Nanobody swaps against a Collinsella DUF2075 protein

The target is a DUF2075 domain-containing protein from unclassified Collinsella.

Target sequence: MPRYQFGIVDRFEDFCSLQQTKEEEVGLSRMMAGFAWKWETKNNKDAFDIVIEGIPKRWNSTQKDWVNSANAVNEVGCIHTVQGYDLNYGFVILGPDIYYDSNKDAVNVNRANFKDAVAKKKASDDDLQKIIVNAYYVLMTRGMLGTYLYVCDPALKEYLSRYIPAI

Starting nanobody, numbered sequentially along the chain: QVQLVESGGGLVQAGGSLRLSCAASGFTSDQTLTAWFRRAPGKEREFVAAIFSDTGRAFYTDSVKGRFTISRDHAKNTVSLQMNSLRPEDTAVYYCATLEFYSLKPYWGQGTRVTVSA

Co-folded model of the target and the binder:
């Protein structure tokens, strides 16, 4: 019986390869992210929404039952498309909306990099931090067999690596 | 004020068992990750096991797989590490650490010593 897995993957290429391996092994291996990139493919199906280390990704192409959709393994879900679902493995991208601020010795959020305009307009700075951090926590707890993280901000990666093992 | 207090360390013969406890107070959220680390003499501190407080999901380093079990008692705000089939190489100071996700601020205990004699 596999034990629950939790760790940080340093390179995005390795993160993507591991996701495919877990999909081949057991299925329901899904990549997810916070709202740190504009949804360009809402209006242009040939575009990409997310580029990390030269590797392009797209947001969910469907909203209803995305986790079970045909192309889900190749797409990135948000909290709204994965909330309430049990996955075998969660692959969570901590985007540029969240970072480690060494001057404050604290994790903080970057309002300019948060791309949900409706939520951003309504939220105070304190409310926005709670929204972003809570969303990431929900994403990190969707995988029943494990969760793997890719951390965009290098300072945040270093900080979390003190408490979360590297893979 | 957040505090972590470890207990349960001691001297035990190889093959024996110990149960470590980490008593937590002052947290405002159950969205926490609590981990045990250990540092053997002359070595760097290494990850042992961790548990998410609200889901109870736990994960382990390979060298303790099948021998150690981490668990949480919500009523007592305690995280425990049951250590079975102990080996001399498990000798170390064991540290409890908690990351609170609301603040992403780490807290550490002062450690409890485990010595496993041959």
């Amino acid at each position: 019986m596999p034990r629950y897995q939790f760790g940080i993957v340093d390179r995005f290429e390795d993160f993507c390869s591991l996701q495919q391996t877990k999909e081949e092994e057991v299925g329901l291996s899904r990549m997810m992210a916070g709202f740190a990139w504009k949804w360009e493919t809402k209006n242009n199906k040939d575009a990409f929404d997310i580029v990390i280390e030269g590797i392009p990704k797209r947001w969910n192409s469907t909203q209803k039952d995305w986790v079970n959709s045909a192309n889900a393994v190749n797409e990135v879900g948000c909290i709204h498309t994965v909330q309430g679902y049990d996955l075998n493995y969660g692959f969570v991208i901590l985007g540029p909306d969240i970072y480690y601020d060494s001057n404050k010795d604290a994790v903080n959020v970057n309002r300019a990099n948060f791309k949900d305009a409706v939520a951003k307009k309504k939220a105070s700075d304190d409310d926005l931090q709670k929204i972003i951090v809570n969303a990431y926590y929900v994403l990190m707890t969707r995988g029943m067999l494990g969760t793997y993280l890719y951390v965009c901000d290098p300072a945040l990666k270093e900080y979390l690596s003190r408490y979360i093992p590297a893979i | 004020q957040v505090q972590l207090v470890e207990s349960g360390g001691g001297l035990v013969q190889a093959g024996g068992s110990l149960r470590l406890s980490c008593a937590a107070s002052g947290f405002t959220s159950d969205q926490t990750l609590t981990a045990w680390f250990r540092r053997a003499p002359g070595k760097e501190r290494e990850f042992v096991a961790a548990i998410f407080s609200d889901t109870g999901r736990a994960f382990y380093t390979d060298s303790v797989k099948g021998r150690f079990t981490i668990s949480r008692d919500h009523a007592k705000n305690t995280v425990s590490l049951q250590m079975n089939s102990l080996r001399p190489e498990d000798t170390a100071v064991y540290y409890c650490a908690t990351l609170e996700f609301y603040s992403l601020k780490p807290y550490w205990g002062q450690g409890t010593r485990v010595t496993v004699s041959a």

Every structure and outcome here comes from a computed prediction of the interface, not from measurement.

The first variant combines Asp30→Tyr in the binder's CDR1 with Lys105→Tyr in CDR3. The old residues only graze the target, at Tyr137 and Tyr159 respectively. It scores below the starting design, which remains the current lead. Tyr30 finds no consistent partner and Tyr105 just brushes target Asp105 and Tyr159, so the rings seem to add bulk without useful packing.

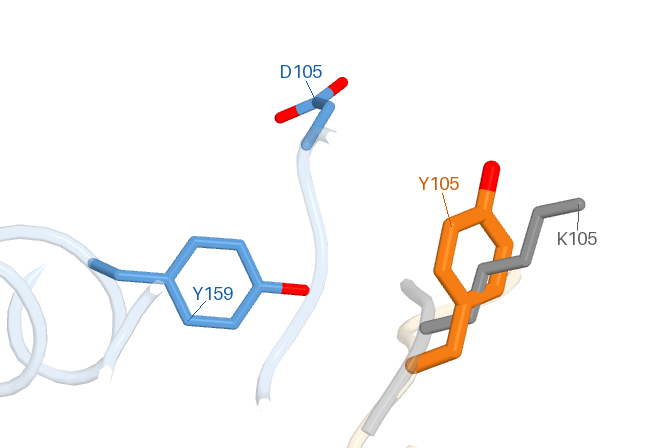
Lys105→Tyr beside target Asp105 and Tyr159, with the old side chain gray, the new one orange and target residues blue. Each close-up shows one of several predicted models, with close polar atoms joined by dashes; some don't hold up in repeat predictions, and the text doesn't count them.

Leu104→Arg changes a CDR3 residue that rests against target Val107 and has a backbone hydrogen bond to target Tyr159. The variant ranks far lower. No reliable placement on the target is predicted, possibly because a long, charged side chain is a poor match for this hydrophobic spot.

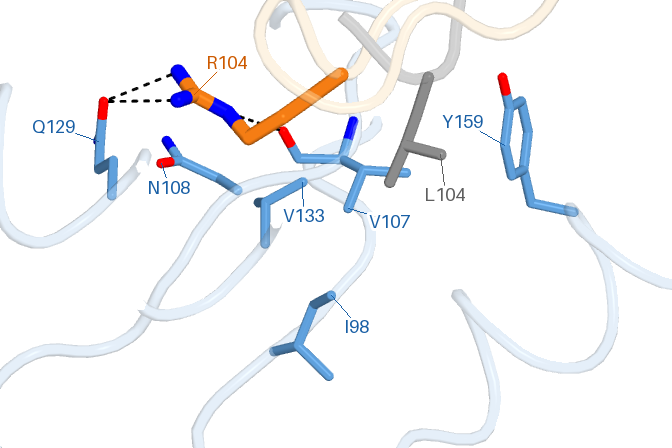
Leu104→Arg among target Ile98, Val107, Asn108, Gln129, Val133 and Tyr159.

In CDR2, Arg57→Asn replaces a residue that lies against target Tyr4 and Met144 and hydrogen bonds to the backbone of target Thr141 and Gly143. This scores far above the start and becomes the current lead, so Asn57 is carried forward. It keeps only the Tyr4 contact, so the contacts don't explain the gain. Perhaps confining and desolvating a flexible, charged arginine costs more than its hydrogen bonds repay.

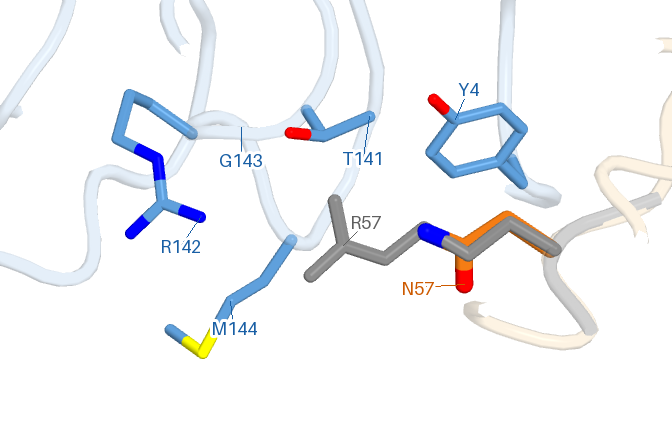
Arg57→Asn with target Tyr4, Thr141, Arg142, Gly143 and Met144.

Leu99→Val shortens a CDR3 residue that only skims target Leu160. It ranks far lower than the current lead. Val99 has no lasting target contact, although binder Phe52 now reaches target Thr141 and binder Tyr102 reaches target Lys130. That hardly accounts for so large a drop, and leucine may instead be supporting the shape of the loop.

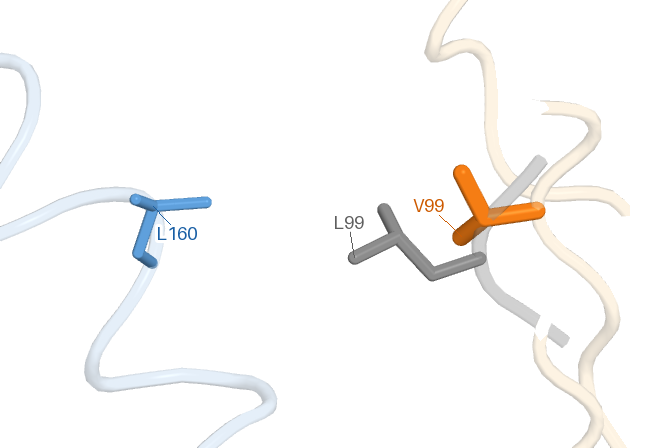
Leu99→Val near target Leu160.

Phe101→Tyr adds a hydroxyl to a CDR3 ring that sits against target Tyr137 and Met140. The result scores far below the current lead, and the predicted complex is too uncertain to read. A likely reason is that the ring tip occupies a nonpolar space, where a hydroxyl would give up water without finding a partner.

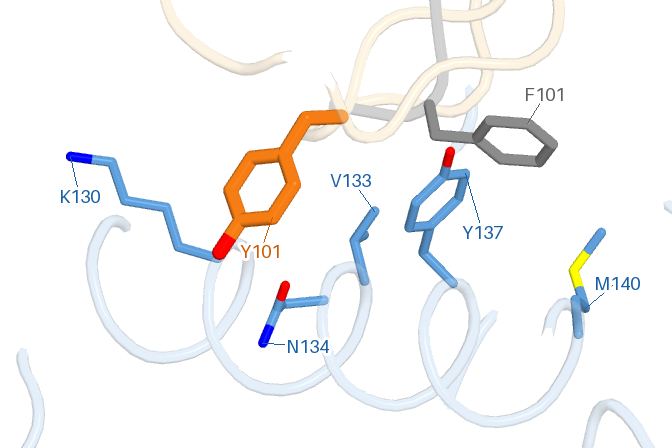
Phe101→Tyr with target Lys130, Val133, Asn134, Tyr137 and Met140.

Gln31→Ser alters a CDR1 residue that hydrogen bonds to target Asn134 and leans on target Tyr137. This variant ranks lower. Ser31 keeps the Tyr137 contact but loses the hydrogen bond, presumably because it is too short to span the gap.

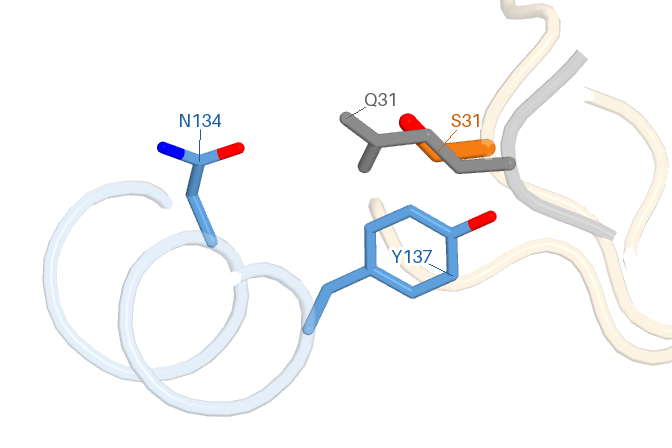
Gln31→Ser beside target Asn134 and Tyr137.

Leu104→Val returns to the CDR3 leucine that contacts target Val107 and Tyr159. It scores far below the current lead, with no dependable binding arrangement. Valine is hydrophobic too, but shorter and branched nearer the backbone. Together with the arginine result, this suggests that the site needs leucine's reach and shape as well as its nonpolar character.

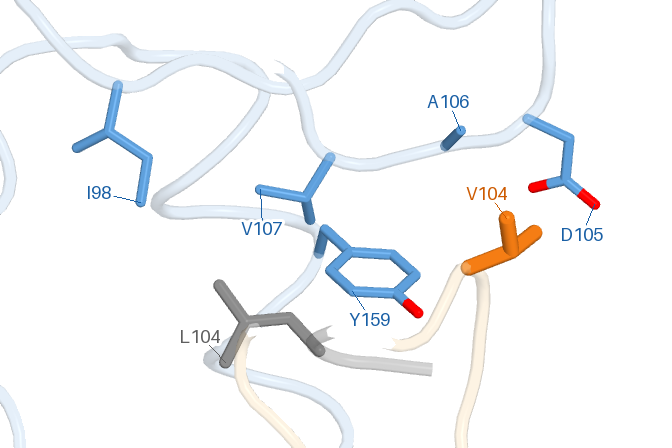
Leu104→Val, laid onto the earlier design's pose, with target Ile98, Asp105, Ala106, Val107 and Tyr159.

Phe59→Tyr modifies a CDR2 ring nestled against target Tyr4, Phe6 and Pro165. The swap ranks lower. Tyr59 keeps those contacts and adds a hydrogen bond to the backbone of target Tyr163, while binder Tyr102 gains contact with target Lys130. The contacts alone don't explain the loss, though burying the hydroxyl may cost more than the new bond returns.

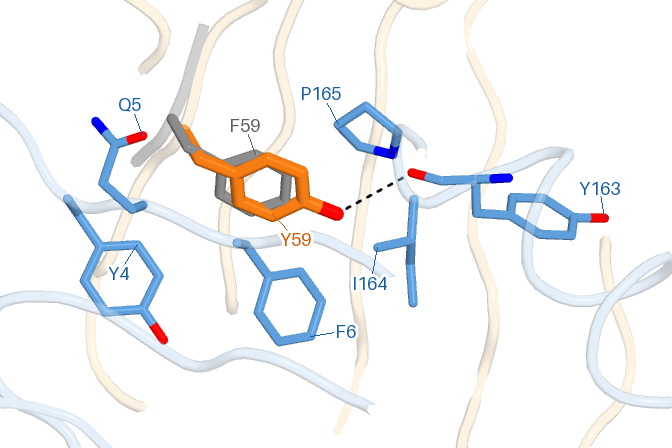
Phe59→Tyr with target Tyr4, Gln5, Phe6, Tyr163, Ile164 and Pro165.

The next variant pairs Gln31→Val with Phe59→Leu. The glutamine engages target Asn134 and Tyr137, and the phenylalanine covers target Tyr4, Phe6 and Pro165. Together the swaps score far below the current lead, and the binder cannot be placed with confidence. Valine cannot make a side-chain hydrogen bond and leucine lacks a flat aromatic face, so either or both could be responsible.

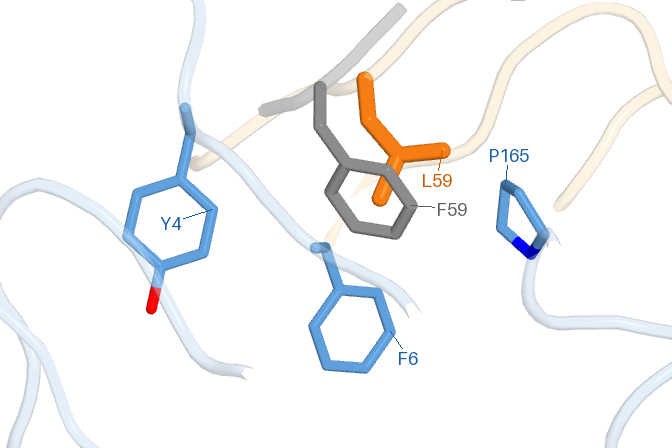
Phe59→Leu beside target Tyr4, Phe6 and Pro165.

Pro106→Ala changes a residue late in CDR3 that rests on target Tyr163. It ranks far higher, and the current lead now carries Asn57 and Ala106. Alanine keeps the Tyr163 contact and gains a backbone hydrogen bond to target Tyr159. Proline has no backbone NH and restricts the chain's angles, so removing its ring plausibly allows this bond to form.

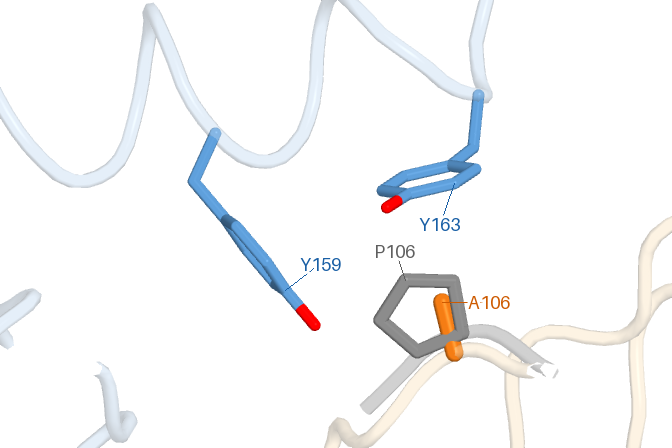
Pro106→Ala with target Tyr159 and Tyr163.

Phe52→Gly and Ala106→Phe come together. In CDR2, Phe52 contacts target Phe6 and Tyr137, while Ala106 sits against target Tyr163 and bonds to target Tyr159. The pair scores far below the current lead and yields no trustworthy complex. Glycine may leave a hole between the target's rings and phenylalanine may crowd position 106, but the effects cannot be separated.

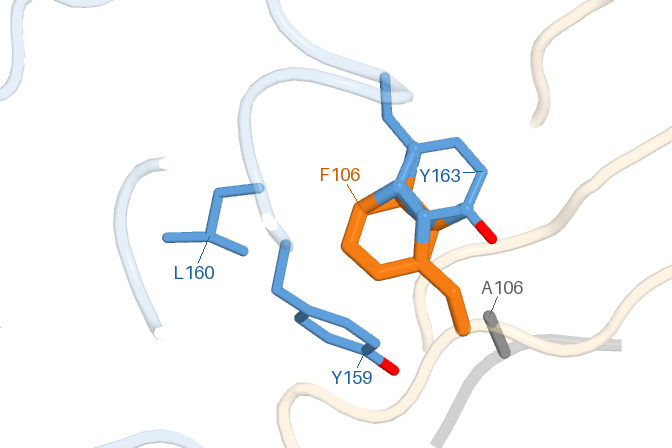
Ala106→Phe among target Tyr159, Leu160 and Tyr163.

Ala106→Ile alone enlarges the same alanine, next to target Tyr159 and Tyr163. This one ranks lower. Ile106 retains the backbone bond and presses on both tyrosines. Binder Leu33 and Ala35 pick up contacts with target Tyr163, but the framework's Trp108 loses its own. The extra bulk appears to rearrange the packing around that ring unfavorably.

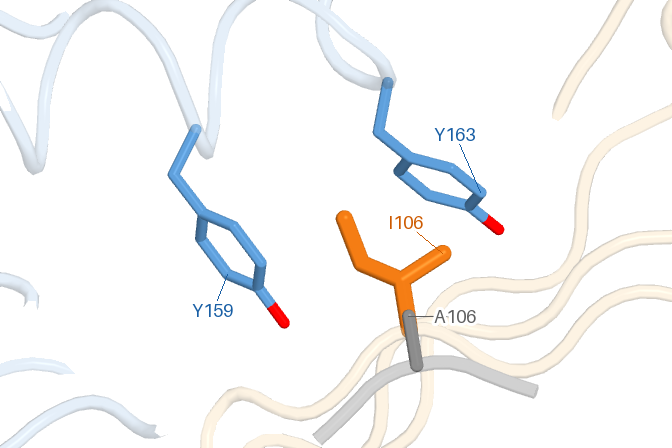
Ala106→Ile beside target Tyr159 and Tyr163.

Ala58→Leu enlarges a CDR2 residue in only glancing contact with target Tyr4. The variant scores far below the current lead. Leu58 engages the target no further, and binder Phe52 loses its contact with target Tyr137, which suggests an indirect disturbance of CDR2.

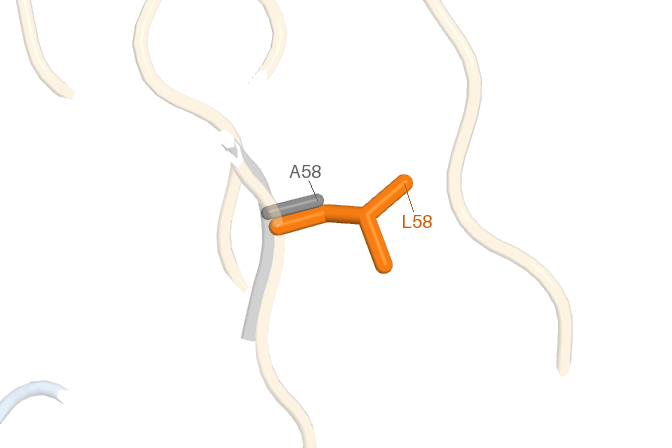
Ala58→Leu, with no target residue close enough to be drawn.

Ser29→Leu in CDR1 is combined with Tyr102→Arg in CDR3. The serine has no regular target partner, whereas the tyrosine lies along target Lys130 and hydrogen bonds to it. The combination ranks lower. Neither new residue holds a target contact. Losing the Lys130 interaction and putting a positive charge near that lysine could explain it, though Leu29 may contribute.

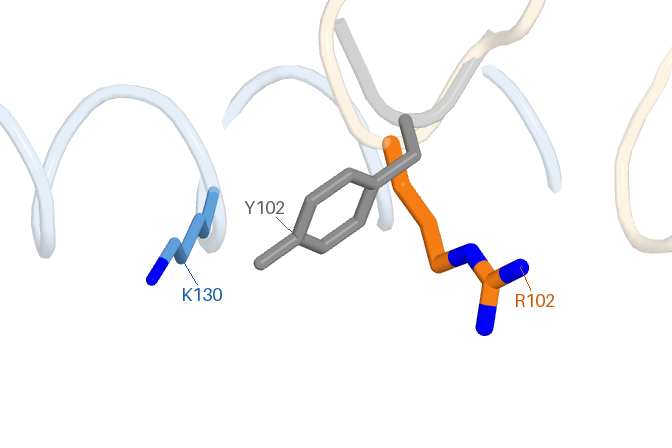
Tyr102→Arg near target Lys130.

Phe101→Gly and Lys105→Ile both fall in CDR3, where the ring contacts target Tyr137 and Met140 and the lysine grazes target Tyr159. This variant ranks far lower, and its position on the target is uncertain. Loss of the ring is the likelier cause, given the earlier sensitivity of position 101, but that swap is not tested alone.

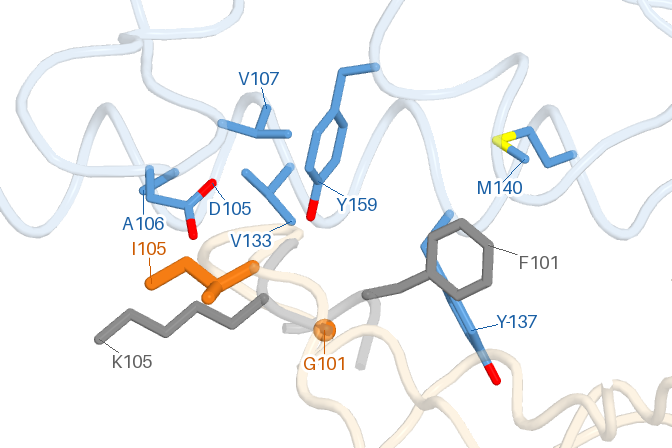
Phe101→Gly and Lys105→Ile with target Asp105, Ala106, Val107, Val133, Tyr137, Met140 and Tyr159.

Leu33→Tyr in CDR1 accompanies Phe52→Trp in CDR2. The leucine lightly touches target Tyr163 and Ile164, and the phenylalanine meets target Phe6 and Tyr137. The variant scores about level with the current lead and is not kept. Tyr33 contacts target Phe6, Tyr163 and Ile164 and bonds to the Tyr163 backbone. Trp52 adds target Tyr4 and Met140 to its partners, while binder Asp54 stops packing against target Tyr137. There seems to be room for the larger rings, but gains and costs may cancel.

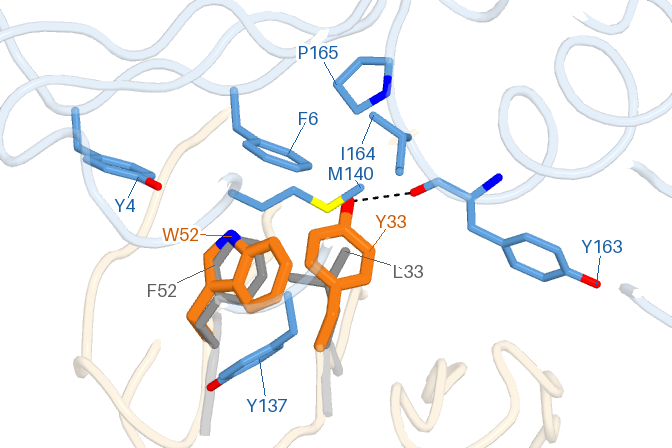
Phe52→Trp and Leu33→Tyr with target Tyr4, Phe6, Tyr137, Met140, Tyr163, Ile164 and Pro165.

Gln31→Arg is paired with Tyr102→Pro. In the current lead, Gln31 contacts target Tyr137 without its earlier bond to target Asn134, and Tyr102 rests on and bonds to target Lys130. The pair ranks higher, so both swaps join the current lead. Arg31 keeps the Tyr137 contact and restores the Asn134 bond. Pro102 fits against target Lys130, Val133 and Asn134, with a backbone hydrogen bond to target Gln129. Arginine's reach and a stiffer loop against this helix may both help, and neither swap can take the credit alone.

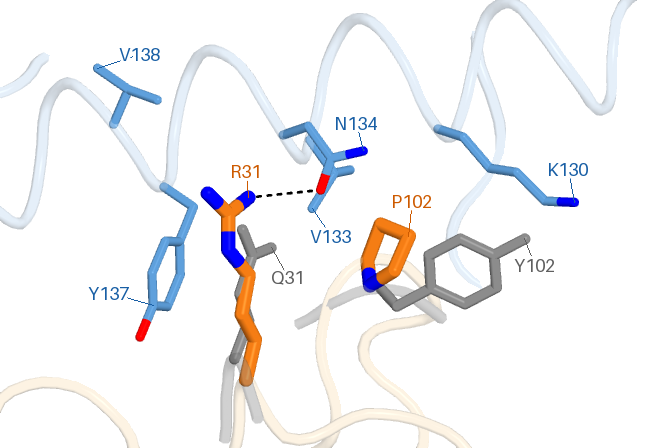
Tyr102→Pro and Gln31→Arg with target Lys130, Val133, Asn134, Tyr137 and Val138.

Ala58→Gly removes the methyl from the CDR2 residue that skims target Tyr4. It ranks about the same, leaving the current lead unchanged. Gly58 still only brushes Tyr4, and binder Thr55 gains contact with target Thr141. Set beside the leucine result, this suggests that position 58 mainly needs to stay small.

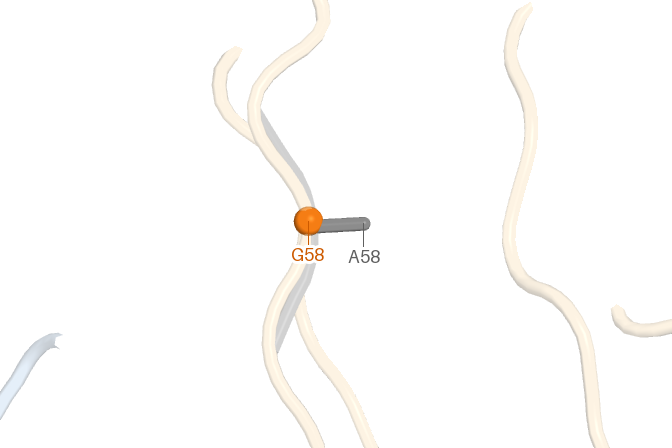
Ala58→Gly, with no target residue near enough to appear.

The best design overall carries Gln31→Arg, Arg57→Asn, Tyr102→Pro and Pro106→Ala. It scores far above the start, and its interface is predicted with confidence.

Final sequence: QVQLVESGGGLVQAGGSLRLSCAASGFTSDRTLTAWFRRAPGKEREFVAAIFSDTGNAFYTDSVKGRFTISRDHAKNTVSLQMNSLRPEDTAVYYCATLEFPSLKAYWGQGTRVTVSA

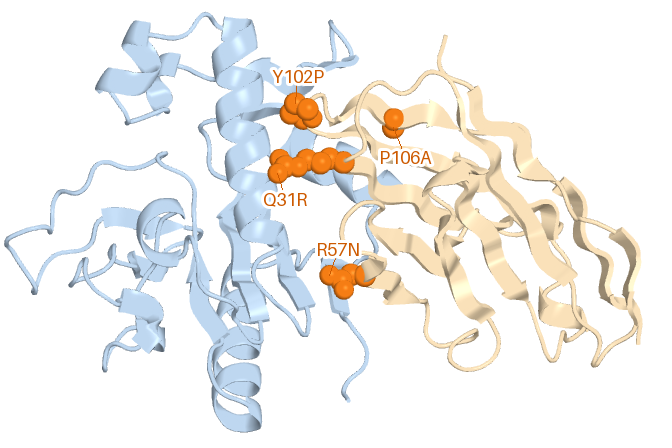
The whole final complex, with the target pale blue, the binder pale orange and side chains that differ from the start as orange spheres.

Against this target, the predictions favor a closely fitted hydrophobic center. Binder Phe52 and Phe101 meet target Tyr137, binder Phe59 covers target Tyr4, Phe6 and Pro165, and binder Leu104 fits against target Val107 and Val133. The framework extends this surface, with Phe37 and Trp108 on target Tyr163 and Phe47 on target Pro165.

Around that center, they favor a small residue with a free backbone NH at binder position 106, bonding to target Tyr159, and asparagine over arginine at binder position 57. Binder Asp54 supplies a hydrogen bond to target Tyr137. A long hydrogen bond donor at binder position 31, reaching target Asn134, is favored in combination with proline at 102.

On the binder, the predictions argue against hydroxyls on Phe59 or Phe101, valine in place of Leu99 or Leu104, arginine at 104, and bulk at 58 or 106. Fit appears to matter more than added contacts, which on their own do not reliably raise a design's rank.